Engineer: The target is glyoxalase, with this sequence: MNRVTHFEIPSEHPEVSMKFFADVFGWKFEQFCEQQYWLAISGDESTPGINGAIMKPVERNQPVCNTINVQNLDETIQKIEKAGGKIVKPKFAIPSYGWLAFFMDTDGNCHGIVEEDKAAR

The starting minibinder is: DYRRASIYLLNKVYRNPNMTREEKWDFIRAADILIFEMLRDGSPEAIELSRELMRKIAEALARQ

Predicted complex (target, then binder):
Amino acid sequence: MNRVTHFEIPSEHPEVSMKFFADVFGWKFEQFCEQQYWLAISGDESTPGINGAIMKPVERNQPVCNTINVQNLDETIQKIEKAGGKIVKPKFAIPSYGWLAFFMDTDGNCHGIVEEDKAAR
Amino acid sequence: DYRRASIYLLNKVYRNPNMTREEKWDFIRAADILIFEMLRDGSPEAIELSRELMRKIAEALARQ
């Protein structure tokens, strides 16, 4: 818990970026539902590392975004706010799996947080 | 249960045939997380369901 488990890398030229990561690091890609969004499998699950995504940006100057798995989203939100961070997208359900929210740290970088909760609706 | 989560996720697309750009983005991020969880599980049932979910999402989005 409290570790980065997912990354999002925006790219104006996703095919070029995917070739780069495949050639250099051996990443594999699978297009998500014919969208300009590709699942990035960075390695075998038996080896250390995390998976993520490469996508065409949907916002101007969209940054890399990492998502952190947490034990309790509401508690983490309170800690973020007390520490000087700001919730920029309020929590919302991934139905029957968990809760997702996004925050801005004290330097203005955006991050995701996710809690597993089978009761999420 | 991945099947219940998949059904609820698909219903968001079915019930909103005119998703805004932001709504579609939020949906894709949520779906990505669920699919990677199924792939990390690695059981044959979870892998098959992830493929079924992706197929159904693609069909639903194509109708928009």

Analyst: Every structure and binding outcome here comes from computation, and nothing has been measured.

Engineer: The first trial is D32->N, in the binder's second helix. The aspartate hydrogen-bonds to target H6 and Y37 and lies against target L39. What does the amide do?

Analyst: It is expected to hurt, so D32 stays. The variant has no reliable placement on the target. Asparagine keeps the size but drops the charge and turns an acceptor into a donor, which may suit those two hydrogen-bond partners less well.

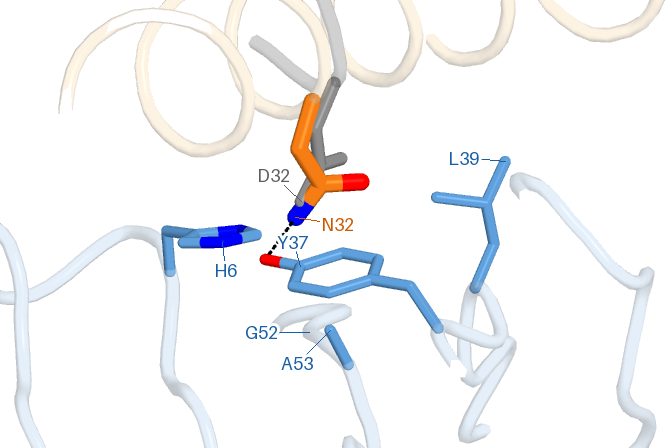
Binder D32->N beside target H6, Y37 and L39, with the old side chain gray, the new one orange and target residues blue. The close-ups each come from a single predicted structure, whose polar contacts are dashed; some don't hold up in repeat predictions, and the text doesn't count them.

Engineer: On the same helix, binder F36 rests on target L39, I41 and N51. How does F36->D fare?

Analyst: It ranks about the same, and the baseline is unchanged. The aspartate finds no lasting contact and the binder sits differently, so the tie says little about what the ring contributes in the original arrangement.

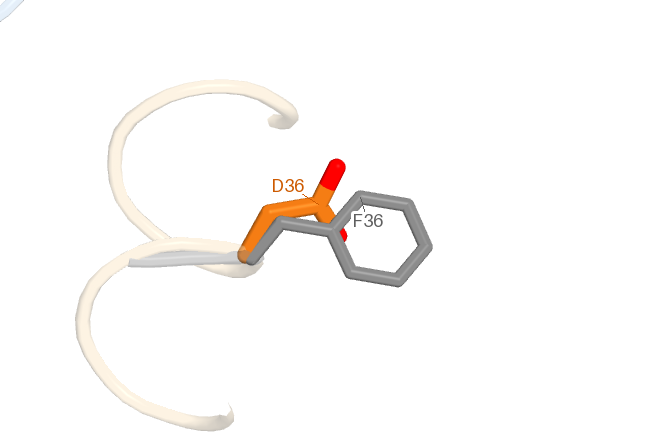
Binder F36->D, with the old binder laid onto the new pose and no target residue near enough to draw.

Engineer: What about Y8->D in the binder's first helix, where tyrosine lies against target P95, S96 and R121?

Analyst: That substitution is predicted to boost binding and enters the baseline. The aspartate still touches P95, while adding a hydrogen bond to S96 and a salt bridge to R121. A small acid probably complements this polar, positively charged patch better than the ring does.

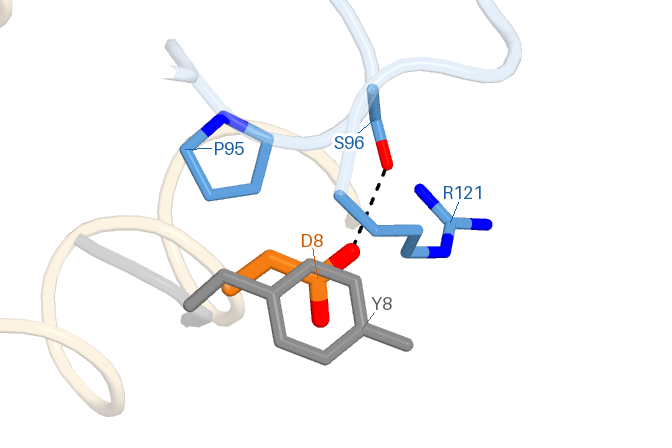
Binder Y8->D with target P95, S96 and R121.

Engineer: In helix three, binder A58 touches target F32 and C33. What comes of A58->S?

Analyst: Serine ranks higher and is carried forward. It only grazes those same two residues, so the contacts do not explain the gain.

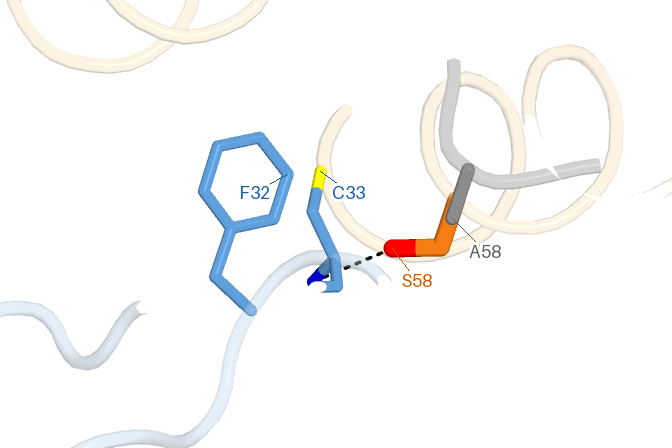
Binder A58->S near target F32 and C33.

Engineer: Binder E37, in helix two, leans on target Y97 and sits near the like charge of target E116. What happens with E37->L?

Analyst: It is expected to reduce affinity sharply, and the glutamate stays. No dependable complex is predicted. Removing the repulsion is evidently not enough, and a bulky hydrophobic side chain may fit poorly at this partly polar spot.

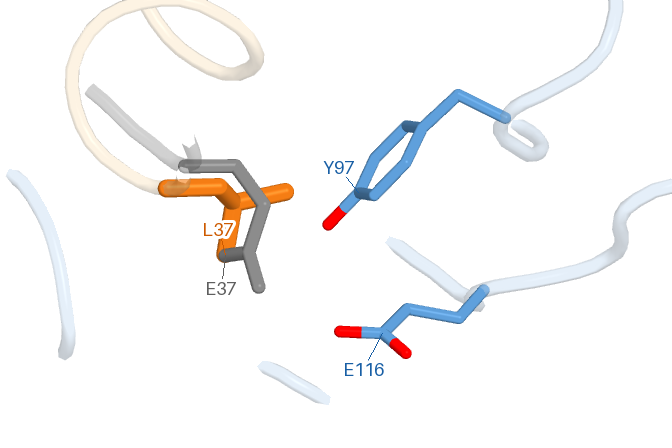
Binder E37->L with target Y97 and E116.

Engineer: And E22->Q? That binder glutamate, early in helix two, forms a salt bridge with target K89.

Analyst: Predicted binding is essentially unchanged, so the baseline keeps E22. Glutamine hydrogen-bonds to target E59 instead, and one polar interaction may simply make up for the other.

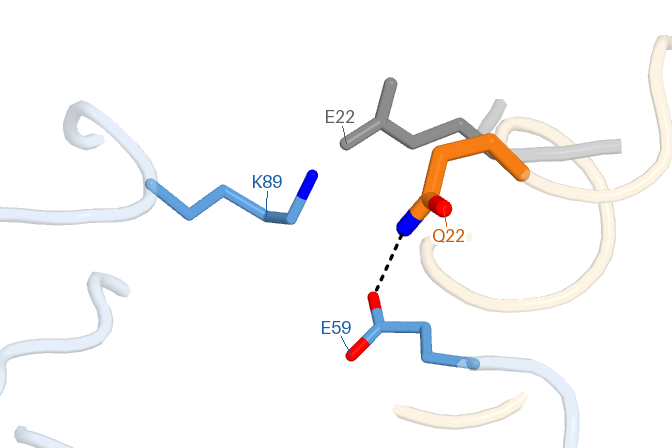
Binder E22->Q with target E59 and K89.

Engineer: Binder K12, in helix one, lies against target P95. How does K12->L compare?

Analyst: It is expected to enhance affinity, and leucine joins the baseline. The partner is still P95. A proline ring offers a nonpolar surface, which plausibly suits leucine better than a flexible, charged lysine.

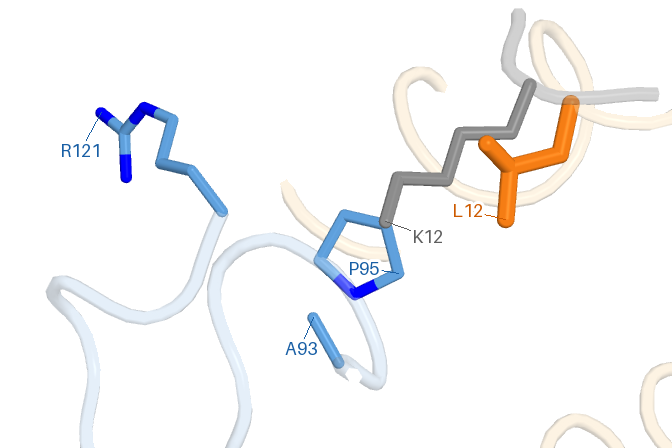
Binder K12->L near target A93, P95 and R121.

Engineer: Binder D32 still hydrogen-bonds to target H6 and Y37 and packs against both, along with target L39. What does D32->S do?

Analyst: The variant ranks lower and is set aside. Serine keeps both hydrogen bonds but packs only against Y37. Elsewhere, binder R29 gains packing with target E8, while binder R21 and W25 lose contacts. The thinner packing may be the cost in this baseline.

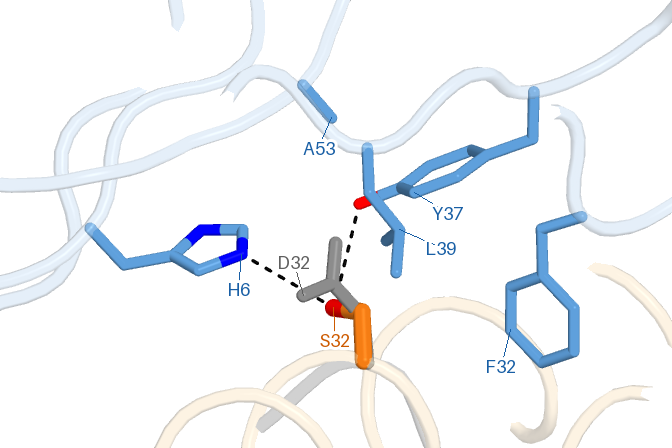
Binder D32->S among target H6, F32, Y37 and L39.

Engineer: The next trial combines L9->G, I28->Y, R29->K and R40->H. Binder L9, in helix one, brushes target P95. In helix two, I28 touches target F32, C33, Q35 and Y37, R29 pairs with target E8 and lies on F102, and R40 meets target E45. What is the result?

Analyst: Together they are predicted to diminish binding greatly, and none is kept. There is no trustworthy pose to inspect. Glycine could loosen the helix and tyrosine could crowd the interface, but no single substitution can be blamed.

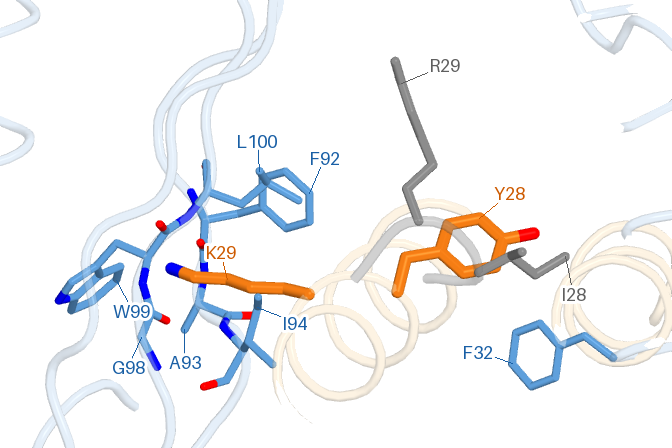
Binder I28->Y and R29->K laid onto the earlier pose, with target residues including F32, F92, I94 and L100.

Engineer: Binder A30 sits against target I94 from the middle of helix two. What about A30->V?

Analyst: It is expected to hurt badly, so alanine remains. Valine reaches target F92 as well as I94, but binder W25 loses its contacts with target E8, E59 and Q62. The branched side chain may nudge the helix out of its seat, trading a local contact for others farther along.

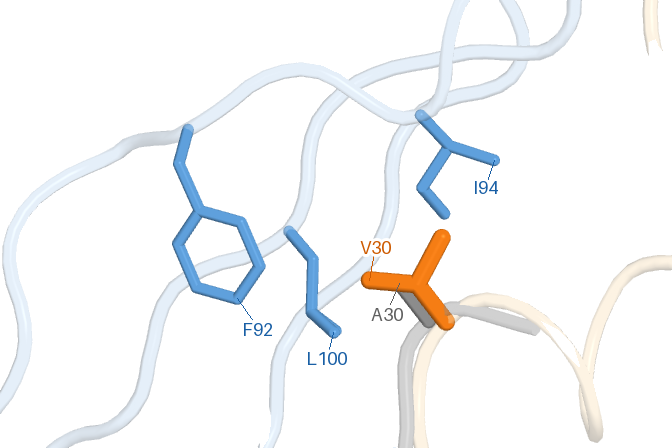
Binder A30->V with target F92, I94 and L100.

Engineer: Now take D8->V, I28->K, R29->K and E37->I together. Binder D8 touches target P95 and hydrogen-bonds to S96, and binder I28 meets target F32, C33, Q35 and Y37. Binder R29 engages target E8 and F102, and binder E37 rests on target Y97. Where does this land?

Analyst: It ranks far lower, leaving the baseline as it is. The binder cannot be placed with confidence. Losing a hydrogen bond and putting a charge against aromatic residues are both plausible costs, though this trial cannot separate the effects.

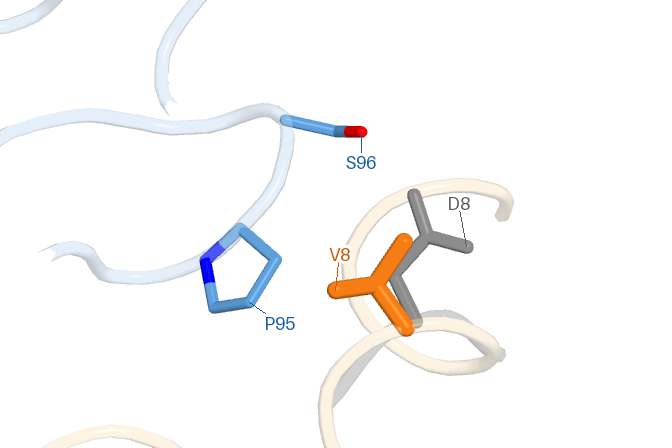
Binder D8->V laid onto the earlier pose, beside target P95 and S96.

Engineer: Another set is R40->H, M54->L, L61->R and A62->H. Binder R40 contacts target E45. In helix three, M54 lies on target F32 and L39, L61 touches target C33, and A62 skims target E34. How do they do?

Analyst: The set is expected to reduce affinity severely and is dropped. With no credible bound arrangement, there are no contacts to show which substitution is responsible.

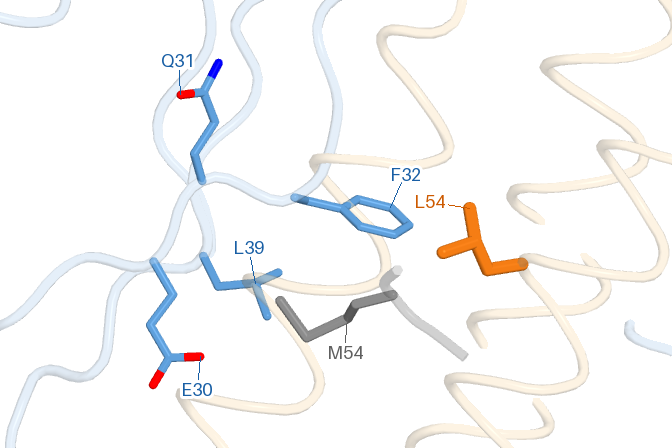
Binder M54->L laid onto the earlier pose, near target E30, Q31, F32 and L39.

Engineer: Binder R4, in helix one, is close to another positive charge, target R121. What does R4->W bring?

Analyst: It is predicted to diminish binding steeply, so R4 stays. Tryptophan finds no stable partner. Binder A5, R21 and W25 lose packing, R29 and A30 gain some, and binder E22 ends up near the like charge of target E59. That suggests a wider shift, whose cause the local contacts leave unclear.

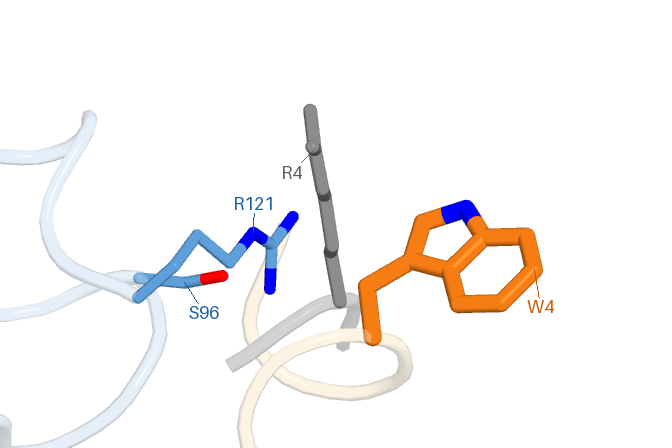
Binder R4->W with target S96 and R121.

Engineer: What about M54->A alone, at the binder methionine that covers target F32 and L39?

Analyst: This one is expected to hurt, and methionine is retained. Alanine touches only F32. Binder S58 gains a hydrogen bond to that residue's backbone, but binder R21 and W25 lose packing. The longer side chain probably fills this hydrophobic patch better.

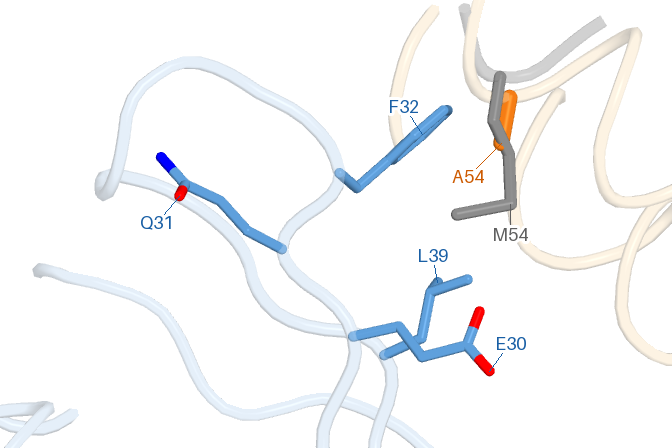
Binder M54->A near target E30, Q31, F32 and L39.

Engineer: Next come Y2->F, D32->S, F36->T and E37->A. Binder Y2, in helix one, has no consistent contact, and D32 hydrogen-bonds to target H6 and Y37. Binder F36 lies over target H6, L39, N51 and G52, and binder E37 touches target Y97. What is the prediction?

Analyst: The combination ranks higher, and all four enter the baseline. Binder F2 and A37 both touch target Y97, S32 keeps the two hydrogen bonds, and T36 meets target H6 and N51. Binder R29, I33 and I35 gain packing, while R21 and W25 lose some. Smaller side chains may let helix two settle closer. Since D32->S alone ranks lower, its effect either depends on its neighbors or is outweighed, and no one substitution earns the credit.

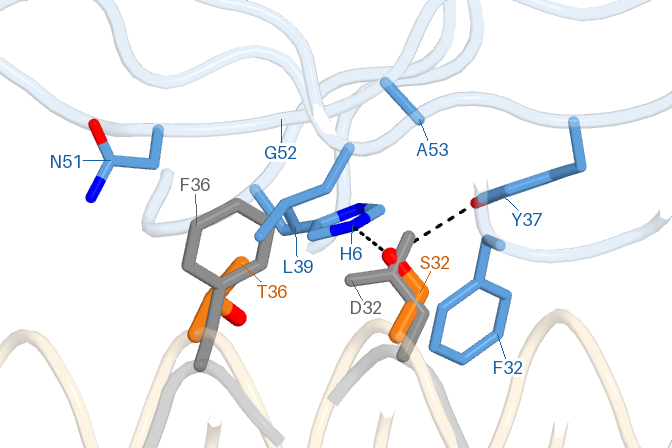
Binder D32->S and F36->T among target H6, F32, Y37, L39 and N51.

Engineer: With binder T36 now against target H6 and N51, what does T36->D do?

Analyst: It ranks about level, so threonine stays. Aspartate hydrogen-bonds to both residues but also comes near the negative charge of target E45. The new bonds and the repulsion may cancel.

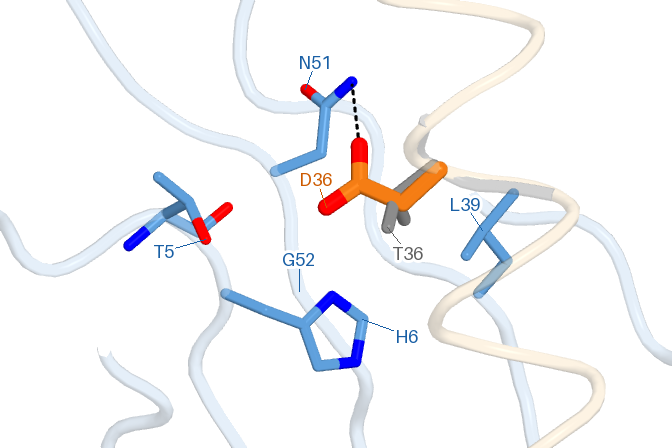
Binder T36->D with target T5, H6, L39 and N51.

Engineer: Consider W25->Y, D26->Q, R29->K and A30->V, all in helix two. Binder W25 lies on target Y37, M55 and V58, and D26 pairs with target K89 and touches F92. Binder R29 engages target E8 and F102, and A30 meets target I94. How does the group compare?

Analyst: It is expected to reduce affinity and is not adopted. Tyrosine adds hydrogen bonds to target E8 and Q62, lysine preserves the E8 salt bridge, and valine reaches target F92. However, glutamine only brushes target K89, binder E22 also loses its bridge there, and binder S32 loses its hydrogen bond to target Y37. Those losses may outweigh the gains. Valine is also a suspect, given its showing alone.

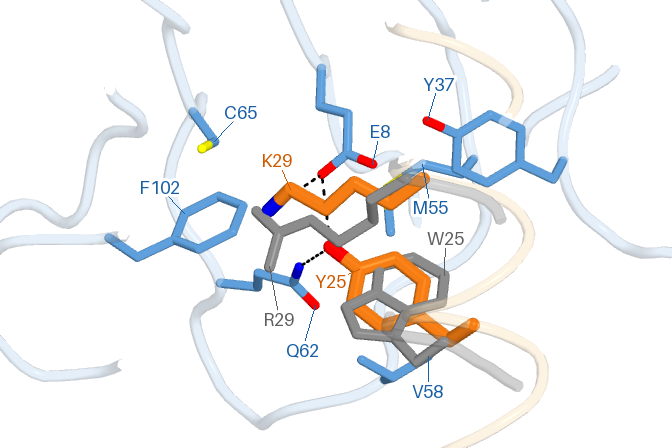
Binder W25->Y and R29->K with target E8, Y37, M55, V58, Q62 and F102.

Engineer: Binder L39, late in helix two, touches target I41. What follows from L39->Y?

Analyst: Expected affinity hardly moves, and leucine is kept. Tyrosine contacts the target's own L39 as well as I41, but the extra surface seems to add little.

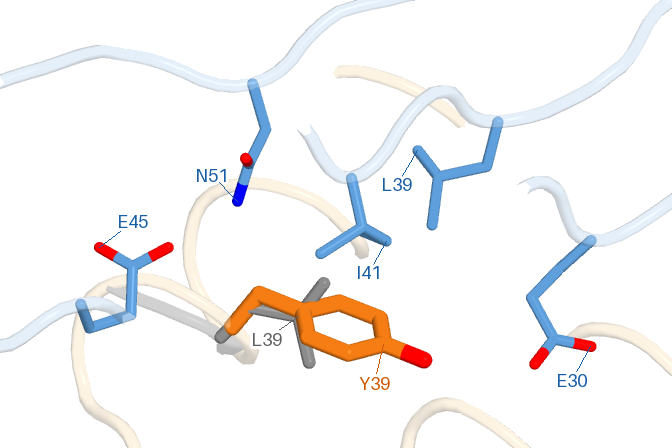
Binder L39->Y near target E30, L39, I41, E45 and N51.

Engineer: Which design is best overall?

Analyst: The one carrying Y2->F, Y8->D, K12->L, D32->S, F36->T, E37->A and A58->S. It ranks far higher than the start, and its interface is predicted with confidence. Its sequence is: DFRRASIDLLNLVYRNPNMTREEKWDFIRAASILITAMLRDGSPEAIELSRELMRKISEALARQ

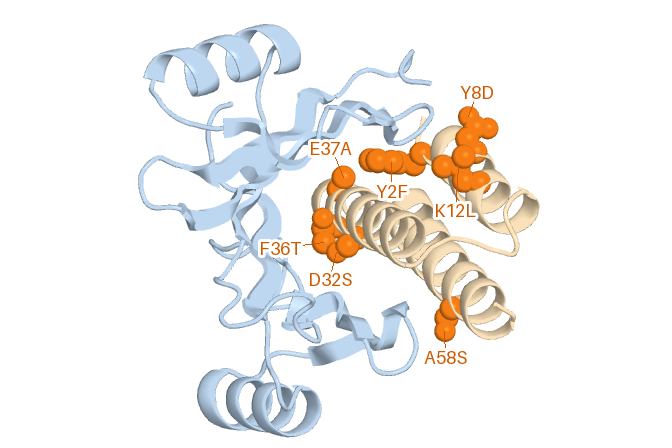
The whole final complex, with the target pale blue, the binder pale orange and side chains that differ from the start as orange spheres.

Engineer: So what does this target want from a binder?

Analyst: The predictions favor a second helix that lays nonpolar side chains across the target's strands. Binder W25 covers target Y37, M55 and V58. Binder I28, A31 and I35 gather around target F32, supported by the long M54 from helix three, while binder A30, I33 and L34 meet target I94.

Polar contacts frame that core. Binder E22 and D26 pair with target K89, although glutamine serves about as well at 22, and binder R29 pairs with target E8. Binder position 32 favors a hydrogen-bond partner for target H6 and Y37: aspartate in the original surroundings, or serine alongside binder F2, T36 and A37.

On helix one, the predictions favor an acid at 8 for target S96 and R121, and leucine at 12 for target P95. In helix three, serine is preferred to alanine at 58, for no clear reason. Binder positions 36 and 39 tolerate some variety.

They argue against valine at binder position 30, asparagine at 32, leucine at 37, tryptophan at 4 and alanine at 54. An added contact or a removed repulsion seems worthwhile only when the rest of the binder stays well seated.